The target was methenyltetrahydrofolate cyclohydrolase from an amniote, possibly a single domain of it: MAKQIQKEIQRGVESWISLGNRRPHLSIILVGDNPASHTYVRKKIRAASAVGICSEIILKPKDVSQEELLDITDQLNMDPRVSGILVQLPLPEAAQLWSGLEVFGI

The starting design was a 78-residue minibinder: NEVEEVVLRLVREDGRVLTVEERRRGNITTYIILASNPEKELPAILIIRFTEDTSPDEIELKALILRAIALASLDALQ

The predicted pose of the binder on its target:
């Protein structure tokens, strides 16, 4: 069952590319050095790769500010190479006010 | 603006839950992927931009990205 879903996604990605588009790209924001967060990011990268989605990790130190994270997501949302942004939680306490709701902003 | 919508919820026999919430604000749709495992699972936020100019092909592509990440999150529950 999961293999059938993966093949559907893979075919959809290839169809998108066959129209002359770039391979889809997932930018992953990973903050700090939590080993569980790194494990989950690796699993998501593997799943994306299995269906033909490129990914990259944007690693930030645990003292990154909320302002910097919001700036990065704004830049990525305007980047035509980027198809989606993944933020692996948790965020450090200094950035806790930055939630999925705050990314919507003003 | 405070309305949240659960678009997918899976509950395993061991009490683990995968929830995908959709929050829309203007052109930006955020999917909050919550996978609960008291020991190891951490949620993630997937941010996808949909505009009036987003073509049907691009809408479908972005839906495929959500499906891929949700599938990876389900595998982590196993």
């Amino acid at each position: 069952m999961a293999k059938q879903i993966q093949k559907e996604i893979q075919r959809g990605v290839e169809s998108w590319i066959s129209l002359g588009n770039r391979r889809p790209h997932l930018s992953i924001i990973l903050v700090g050095d939590n080993p569980a967060s790194h494990t989950y990011v690796r699993k998501k990268i593997r799943a994306a790769s299995a269906v033909g989605i490129c990914s990259e990790i944007i690693l930030k130190p645990k003292d990154v500010s909320q302002e910097e994270l919001l700036d990065i997501t704004d830049q990525l949302n305007m980047d035509p190479r980027v198809s989606g942004i993944l933020v692996q939680l948790p965020l450090p306490e200094a950035a806790q006010l930055w939630s999925g709701l705050e990314v919507f902003g003003i | 603006n405070e309305v949240e919508e659960v678009v997918l919820r899976l509950v395993r026999e061991d009490g683990r839950v995968l929830t995908v919430e959709e929050r829309r604000r203007g052109n930006i749709t955020t999917y909050i992927i919550l996978a609960s495992n008291p020991e190891k699972e951490l949620p993630a936020i997937l941010i996808i931009r949909f505009t009036e100019d987003t073509s049907p092909d691009e809408i479908e592509l972005k839906a495929l990205i959500l499906r891929a990440i949700a599938l990876a999150s389900l595998d982590a529950l196993q």

The site had two main parts. The binder's fourth strand paired with the target strand running from Gly84 to Gln88, while the binder's helix lay across a surface that included target Ile9, Trp16, Leu26 and Lys44. Every structure and binding outcome here was computed, and none was measured.

## Positions 25 and 43

The first variant put proline in place of binder Arg25, which touched target Gly105 and Ile106, and glycine in place of Pro43, which rested against target Leu89. Grafting these mutations onto the starting design left its predicted grip about the same. Those side-chain contacts disappeared, but Gly43 kept the backbone hydrogen bonds to target Gln88 and Leu89, which may have mattered more. Neither mutation was kept.

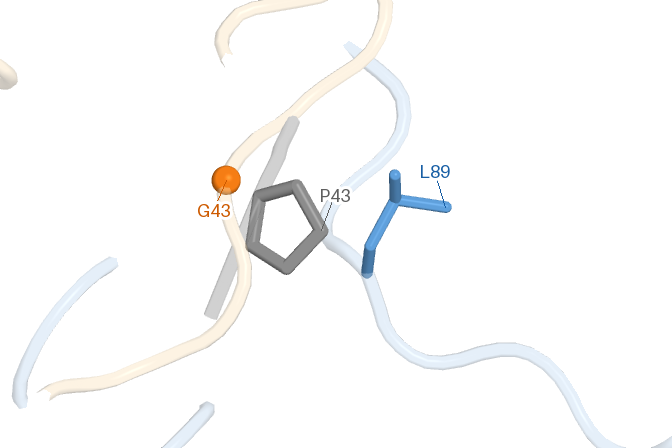
Glycine (orange) in place of binder Pro43 (gray), beside target Leu89 (blue). Throughout, dashed lines are the polar contacts of just the one model drawn; the text counts only contacts that most of the models share.

## Position 58

Lysine went in place of Glu58, a binder helix residue lying against target Trp16. The binder bearing it was predicted to underperform the starting design. Lys58 still touched Trp16, so the charge reversal may have been responsible.

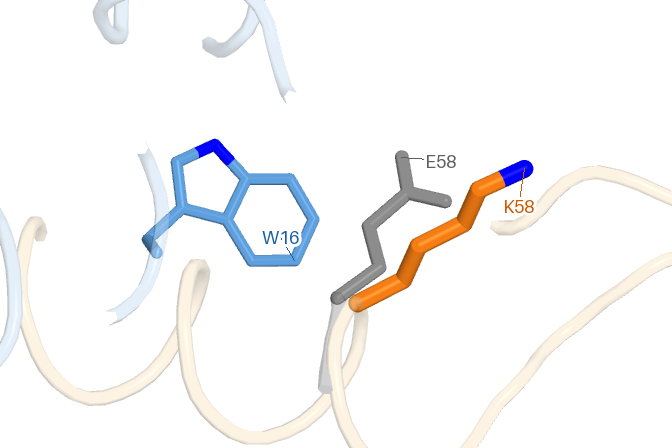
Lysine in place of binder Glu58, with target Trp16.

## Positions 41 and 62

Methionine went in place of binder Glu41, which contacted target Tyr40, and aspartate in place of Lys62, which grazed target Ser83. Benchmarked against the starting design, this variant ranked far lower for predicted binding. It could not be placed reliably on the target, leaving the cause unclear.

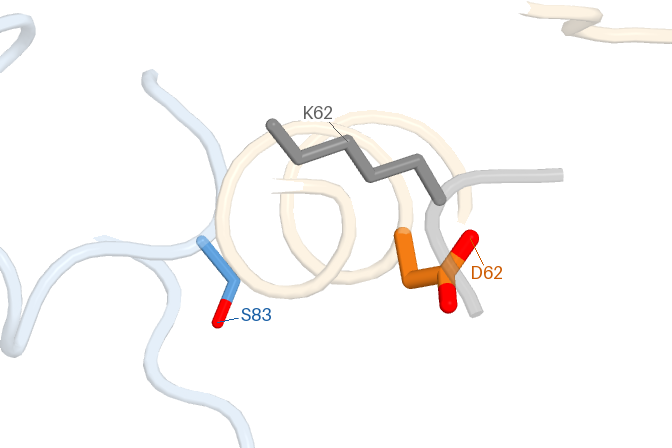
Aspartate in place of binder Lys62 near target Ser83, with the variant laid onto the earlier pose.

## Positions 44 and 68

This variant had methionine in place of binder Ala44, which touched target Gln88, and valine in place of Ala68, which touched target Ile9. Adding the pair improved the modelled grip, making this the best design so far. Met44 reached target Lys44 and Leu86, while Val68 settled against target Ala47 and Val51. The larger nonpolar side chains probably filled space that alanine left open, though neither could be credited alone.

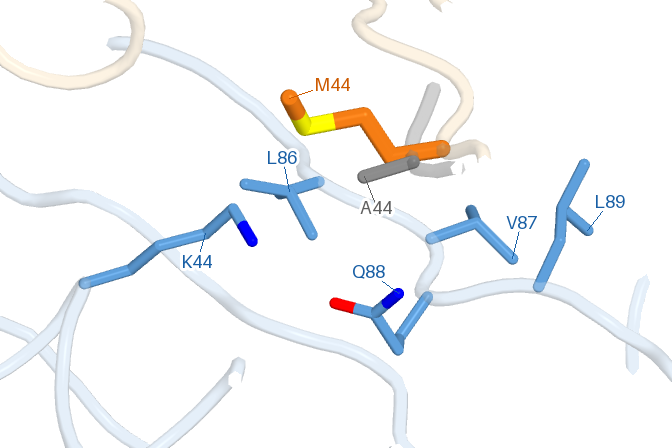
Methionine in place of binder Ala44, with target Lys44, Leu86 and Gln88.

## Position 69

Tryptophan went in place of binder Ile69, which nestled among target Leu26, Lys44 and Leu86. The resulting binder was predicted to underperform the best design so far. Trp69 only brushed target Lys44, suggesting that its broad rings did not fit where isoleucine had.

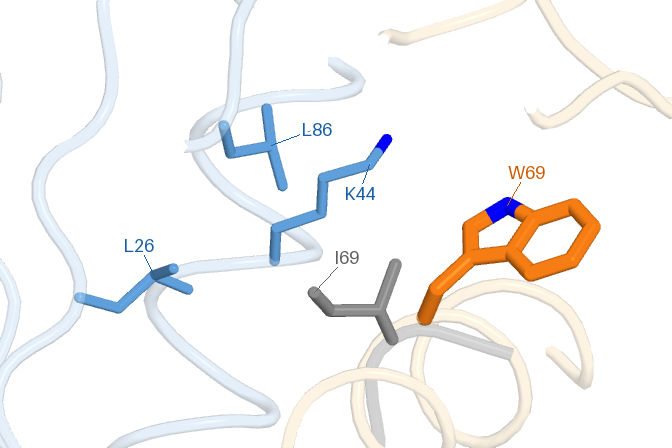
Tryptophan in place of binder Ile69, with target Leu26, Lys44 and Leu86.

## Positions 61 and 62

Next came phenylalanine in place of binder Leu61, which lay against target Trp16 and Pro24, and leucine in place of Lys62, near target Ser83. Against the best design so far, the variant ranked lower for predicted binding. Phe61 added target Ser83 to its contacts, while Leu62 made no lasting contact. Binder Ile69 lost target Leu26 and Lys44, so the bulkier ring may have disturbed how the helix sat.

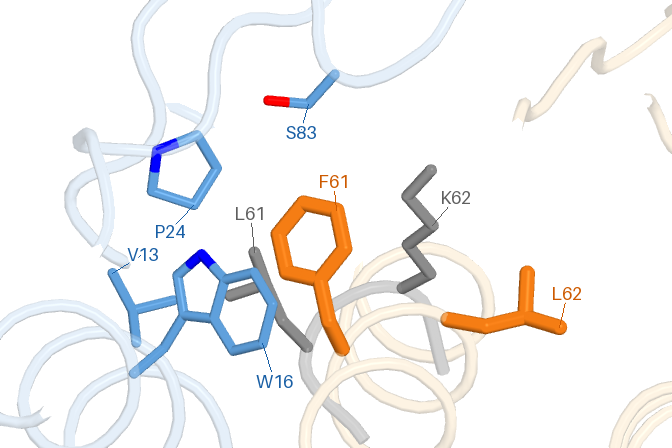
Phenylalanine and leucine in place of binder Leu61 and Lys62, with target Trp16, Pro24 and Ser83.

## Positions 65 and 67

Asparagine went in place of binder Ile65, which touched target Ser83, and serine in place of Arg67, which formed a salt bridge with target Glu8. Grafting both onto the best design so far greatly loosened its predicted grip. No dependable bound arrangement emerged. Losing a nonpolar side chain, a charge pair or both could explain the drop.

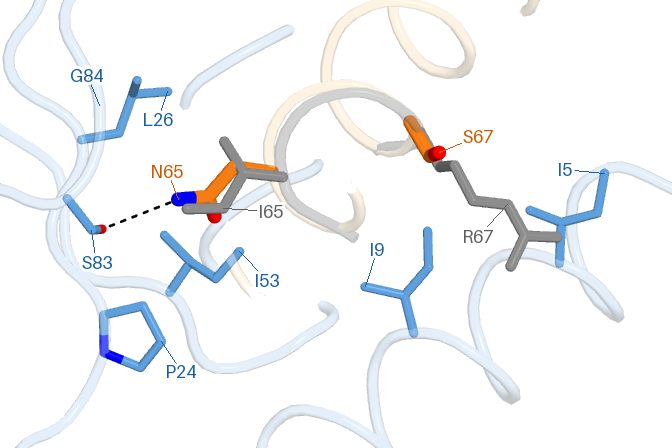
Asparagine and serine in place of binder Ile65 and Arg67, with target Ile9, Leu26 and Ser83.

## Positions 27 and 32

Aspartate went in place of Asn27, a binder loop residue without steady target contact, and arginine in place of Ile32, which skimmed target Phe104. The binder bearing both was predicted to outperform the best design so far, and both were carried forward. Neither new residue held on to the target. Binder Ile28 gained contact with target Asn77, while binder Thr30 and Arg49 lost hydrogen bonds to it, so the contacts did not clearly explain the gain.

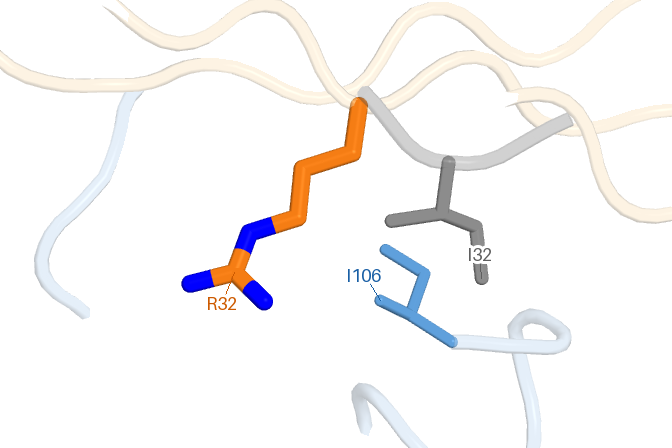
Arginine in place of binder Ile32 near target Ile106, with the old binder laid onto the new pose.

## Position 75

Leucine went in place of binder Asp75, which just reached target Met1. Benchmarked against the best design so far, the variant ranked far lower for computed binding. Leu75 only grazed target Ala2. A greasy side chain may have found little to bury itself against, whereas aspartate could suit the positively charged start of the target chain.

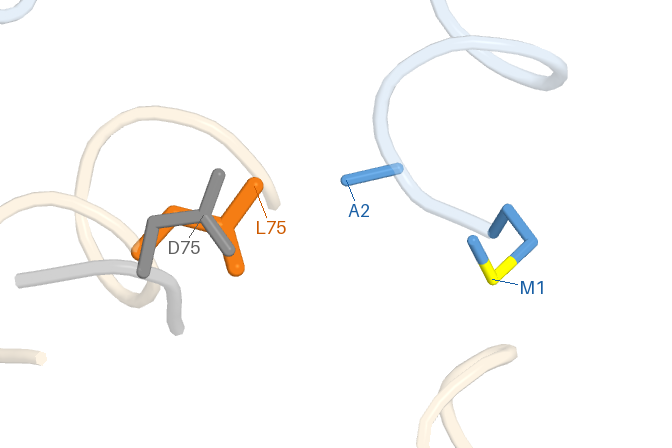
Leucine in place of binder Asp75, with target Met1 and Ala2.

## Positions 49 and 62

This variant carried tryptophan in place of binder Arg49, which leaned on target Asn77, and glutamine in place of Lys62, near target Ser83. Adding them sharply loosened the predicted grip. Trp49 hydrogen-bonded to Asn77 and touched target Ile85, Gln62 made no steady contact, and binder Ile28 lost Asn77. The new contacts apparently did not make up for what was removed, which included two positive charges.

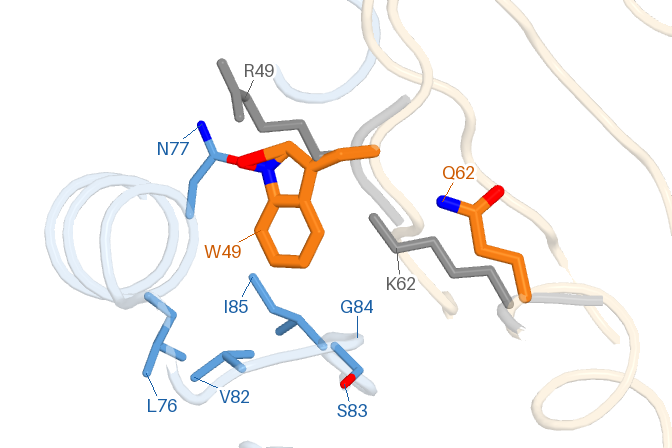
Tryptophan and glutamine in place of binder Arg49 and Lys62, with target Asn77, Ser83 and Ile85.

## Positions 49 and 72

Tyrosine went in place of binder Arg49, beside target Asn77, and serine in place of Ala72, against target Lys44. The binder bearing them was predicted to fall far short of the best design so far. Both positions kept their partners, but binder Ile28 again lost Asn77. A ring at 49 may have crowded that patch, although the more polar serine could also have contributed.

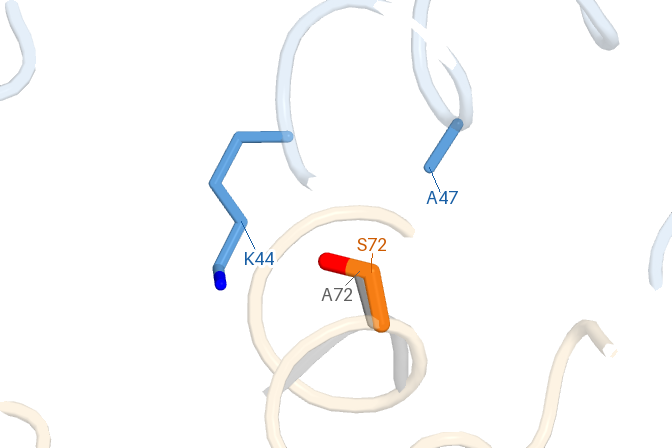
Serine in place of binder Ala72, with target Lys44 and Ala47.

## Position 28

Threonine went in place of binder Ile28, which rested on target Asn77. Compared with the best design so far, the variant ranked lower for predicted binding. Thr28 scarcely reached Asn77 and other contacts held, suggesting that isoleucine's extra length was useful.

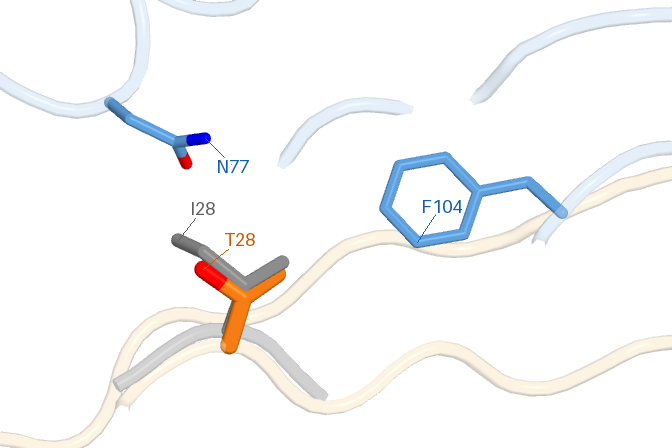
Threonine in place of binder Ile28, with target Asn77 and Phe104.

## Positions 23 and 65

Asparagine went in place of binder Arg23, which touched target Ile106, and lysine in place of Ile65, against target Ser83. Grafting these onto the best design so far greatly weakened its modelled grip, and its placement became uncertain. As with asparagine at 65, a polar group may have been unwelcome in largely nonpolar surroundings, but neither variant isolated that position.

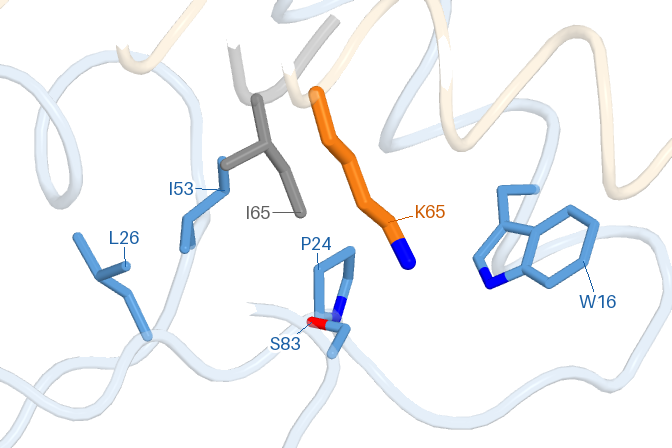
Lysine in place of binder Ile65, with target Pro24, Leu26, Ile53 and Ser83.

## Position 46

Tyrosine went in place of Leu46, which contacted target Leu86 from the binder's pairing strand. This binder was predicted to underperform the best design so far. It shifted on the target, Tyr46 met target Gly84 and Ile85 instead, and binder Ile69 also lost Leu86. The ring was probably too large for the space.

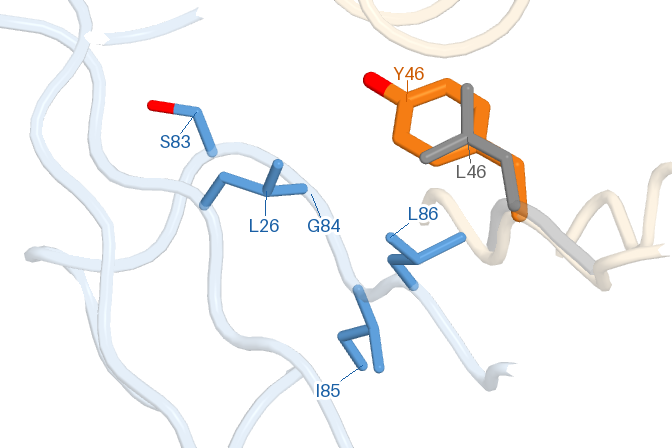
Tyrosine in place of binder Leu46, with target Gly84, Ile85 and Leu86.

## Position 44

Threonine went in place of binder Met44, which touched target Lys44, Leu86 and Gln88. Benchmarked against the best design so far, the variant ranked higher for predicted binding and was carried forward. Thr44 stayed against target Lys44 and Leu86 and added a hydrogen bond to that lysine, which lost its salt bridge to binder Glu41. The new bond and threonine's preference for strands may both have helped.

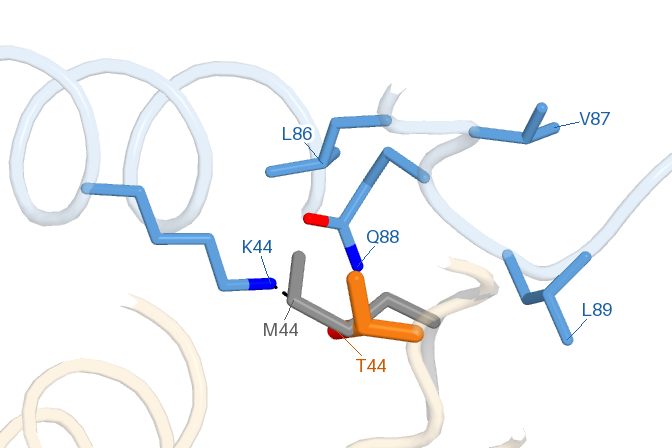
Threonine in place of binder Met44, with target Lys44, Leu86 and Gln88.

## Position 71

Proline went in place of Leu71, a binder helix residue touching target Met1. Adding this mutation greatly loosened the predicted grip. Pro71 made no lasting contact, and binder Val68 also lost Met1. Proline cannot donate the backbone hydrogen bond a helix relies on, so it probably distorted this stretch.

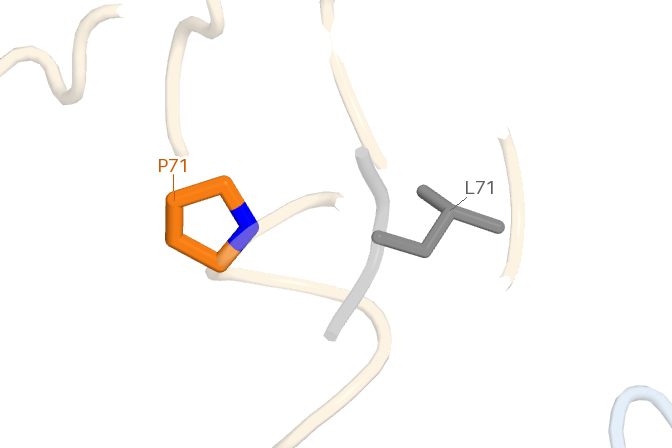
Proline in place of binder Leu71, with the old binder laid onto the new pose.

## Positions 28 and 49

This variant combined threonine in place of binder Ile28, which touched target Asn77, with alanine in place of Arg49, which touched target Asn77 and Met78. It was predicted to underperform the best design so far by a wide margin. Both shorter side chains hardly reached Asn77. Threonine alone had cost less in an earlier design, suggesting that Arg49 mattered in its own right.

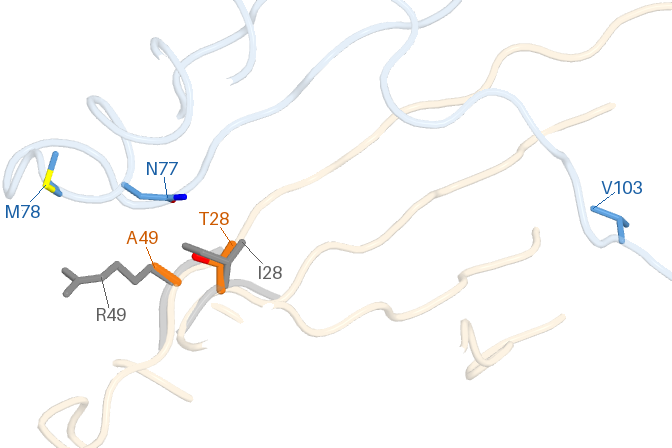
Threonine and alanine in place of binder Ile28 and Arg49, with target Asn77, Met78 and Val103.

## Position 68

Tyrosine went in place of binder Val68, which sat against target Met1, Ala47 and Val51. Against the best design so far, the variant ranked far lower for predicted binding. Tyr68 kept those partners, added target Ile9, Ala48 and Ile53, and hydrogen-bonded to the target backbone. However, binder Thr30, Thr44 and Leu61 each lost contacts, so accommodating the ring may have strained the wider interface.

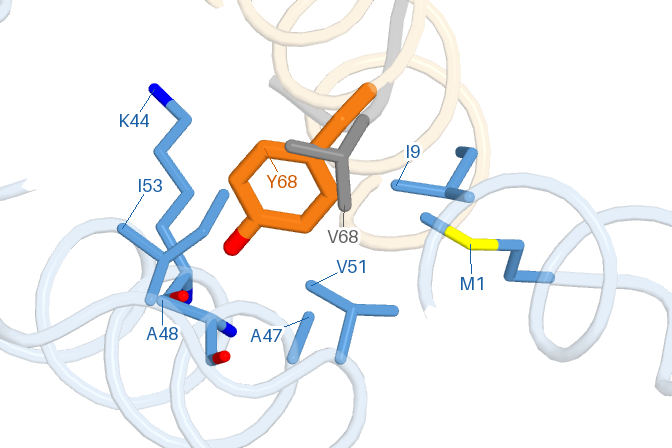
Tyrosine in place of binder Val68, with target Met1, Ile9, Ala47, Val51 and Ile53.

## Position 22

Arginine went in place of binder Glu22, which had no regular partner on the target. Grafting it onto the best design so far left the predicted grip essentially unchanged. Arg22 also stayed clear of the target, probably explaining why the charge reversal was tolerated. It was not kept.

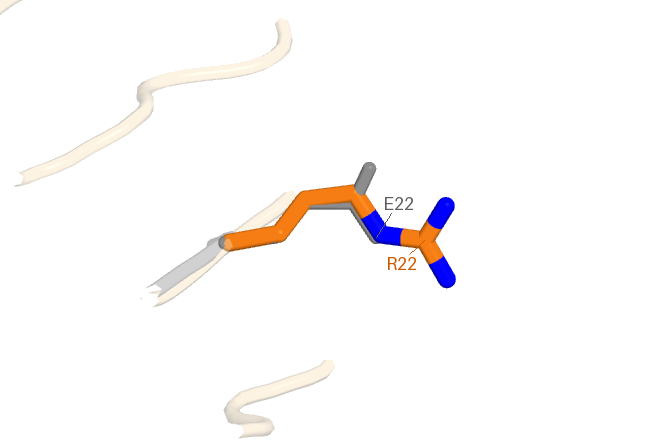
Arginine in place of binder Glu22.

## What the predictions favored

The best design overall was the one that introduced Thr44: NEVEEVVLRLVREDGRVLTVEERRRGDITTYRILASNPEKELPTILIIRFTEDTSPDEIELKALILRVIALASLDALQ

It carried aspartate in place of Asn27, arginine in place of Ile32, threonine in place of Ala44 and valine in place of Ala68. It ranked far above the start for predicted binding, with a confidently modelled interface.

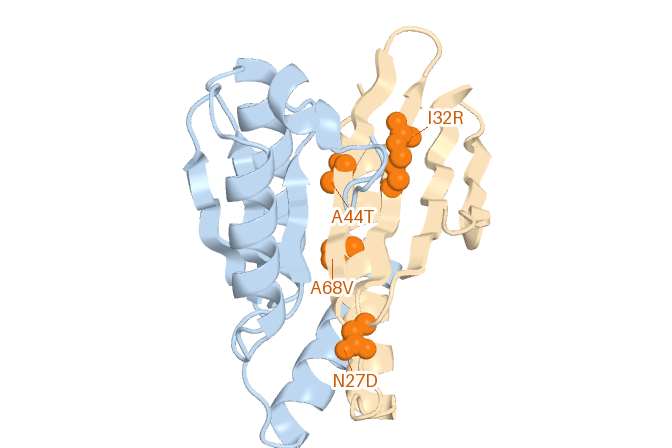
The final complex, with the target pale blue, the binder pale orange and side chains that differ from the start as orange spheres.

The predictions favored a binder strand whose Ile45 and Ile47 paired backbone to backbone with target Val87 and Ile85. Along it, they preferred a small hydrogen-bonding threonine at 44 and leucine at 46, both against target Leu86. Binder Ile28 and Arg49 supplied the reach to meet target Asn77.

On the binder helix, they favored aliphatic side chains of moderate size: Leu61 against target Trp16, Ile65 against Ser83, Val68 against Ala47 and Val51, and Ile69 against Leu26 and Leu86. Acidic residues were preferred over the alternatives tried at binder positions 58 and 75, and binder Arg67 retained its salt bridge to target Glu8.

The clearest things to avoid were large aromatic rings at binder positions 46, 68 and 69, and proline at 71. Rings at 49 or 61, polar residues at 65 and replacements for Lys62 also looked unfavorable, though they were only tested alongside other mutations. Across this site, the predictions favored side chains that fitted without disturbing their neighbours' contacts.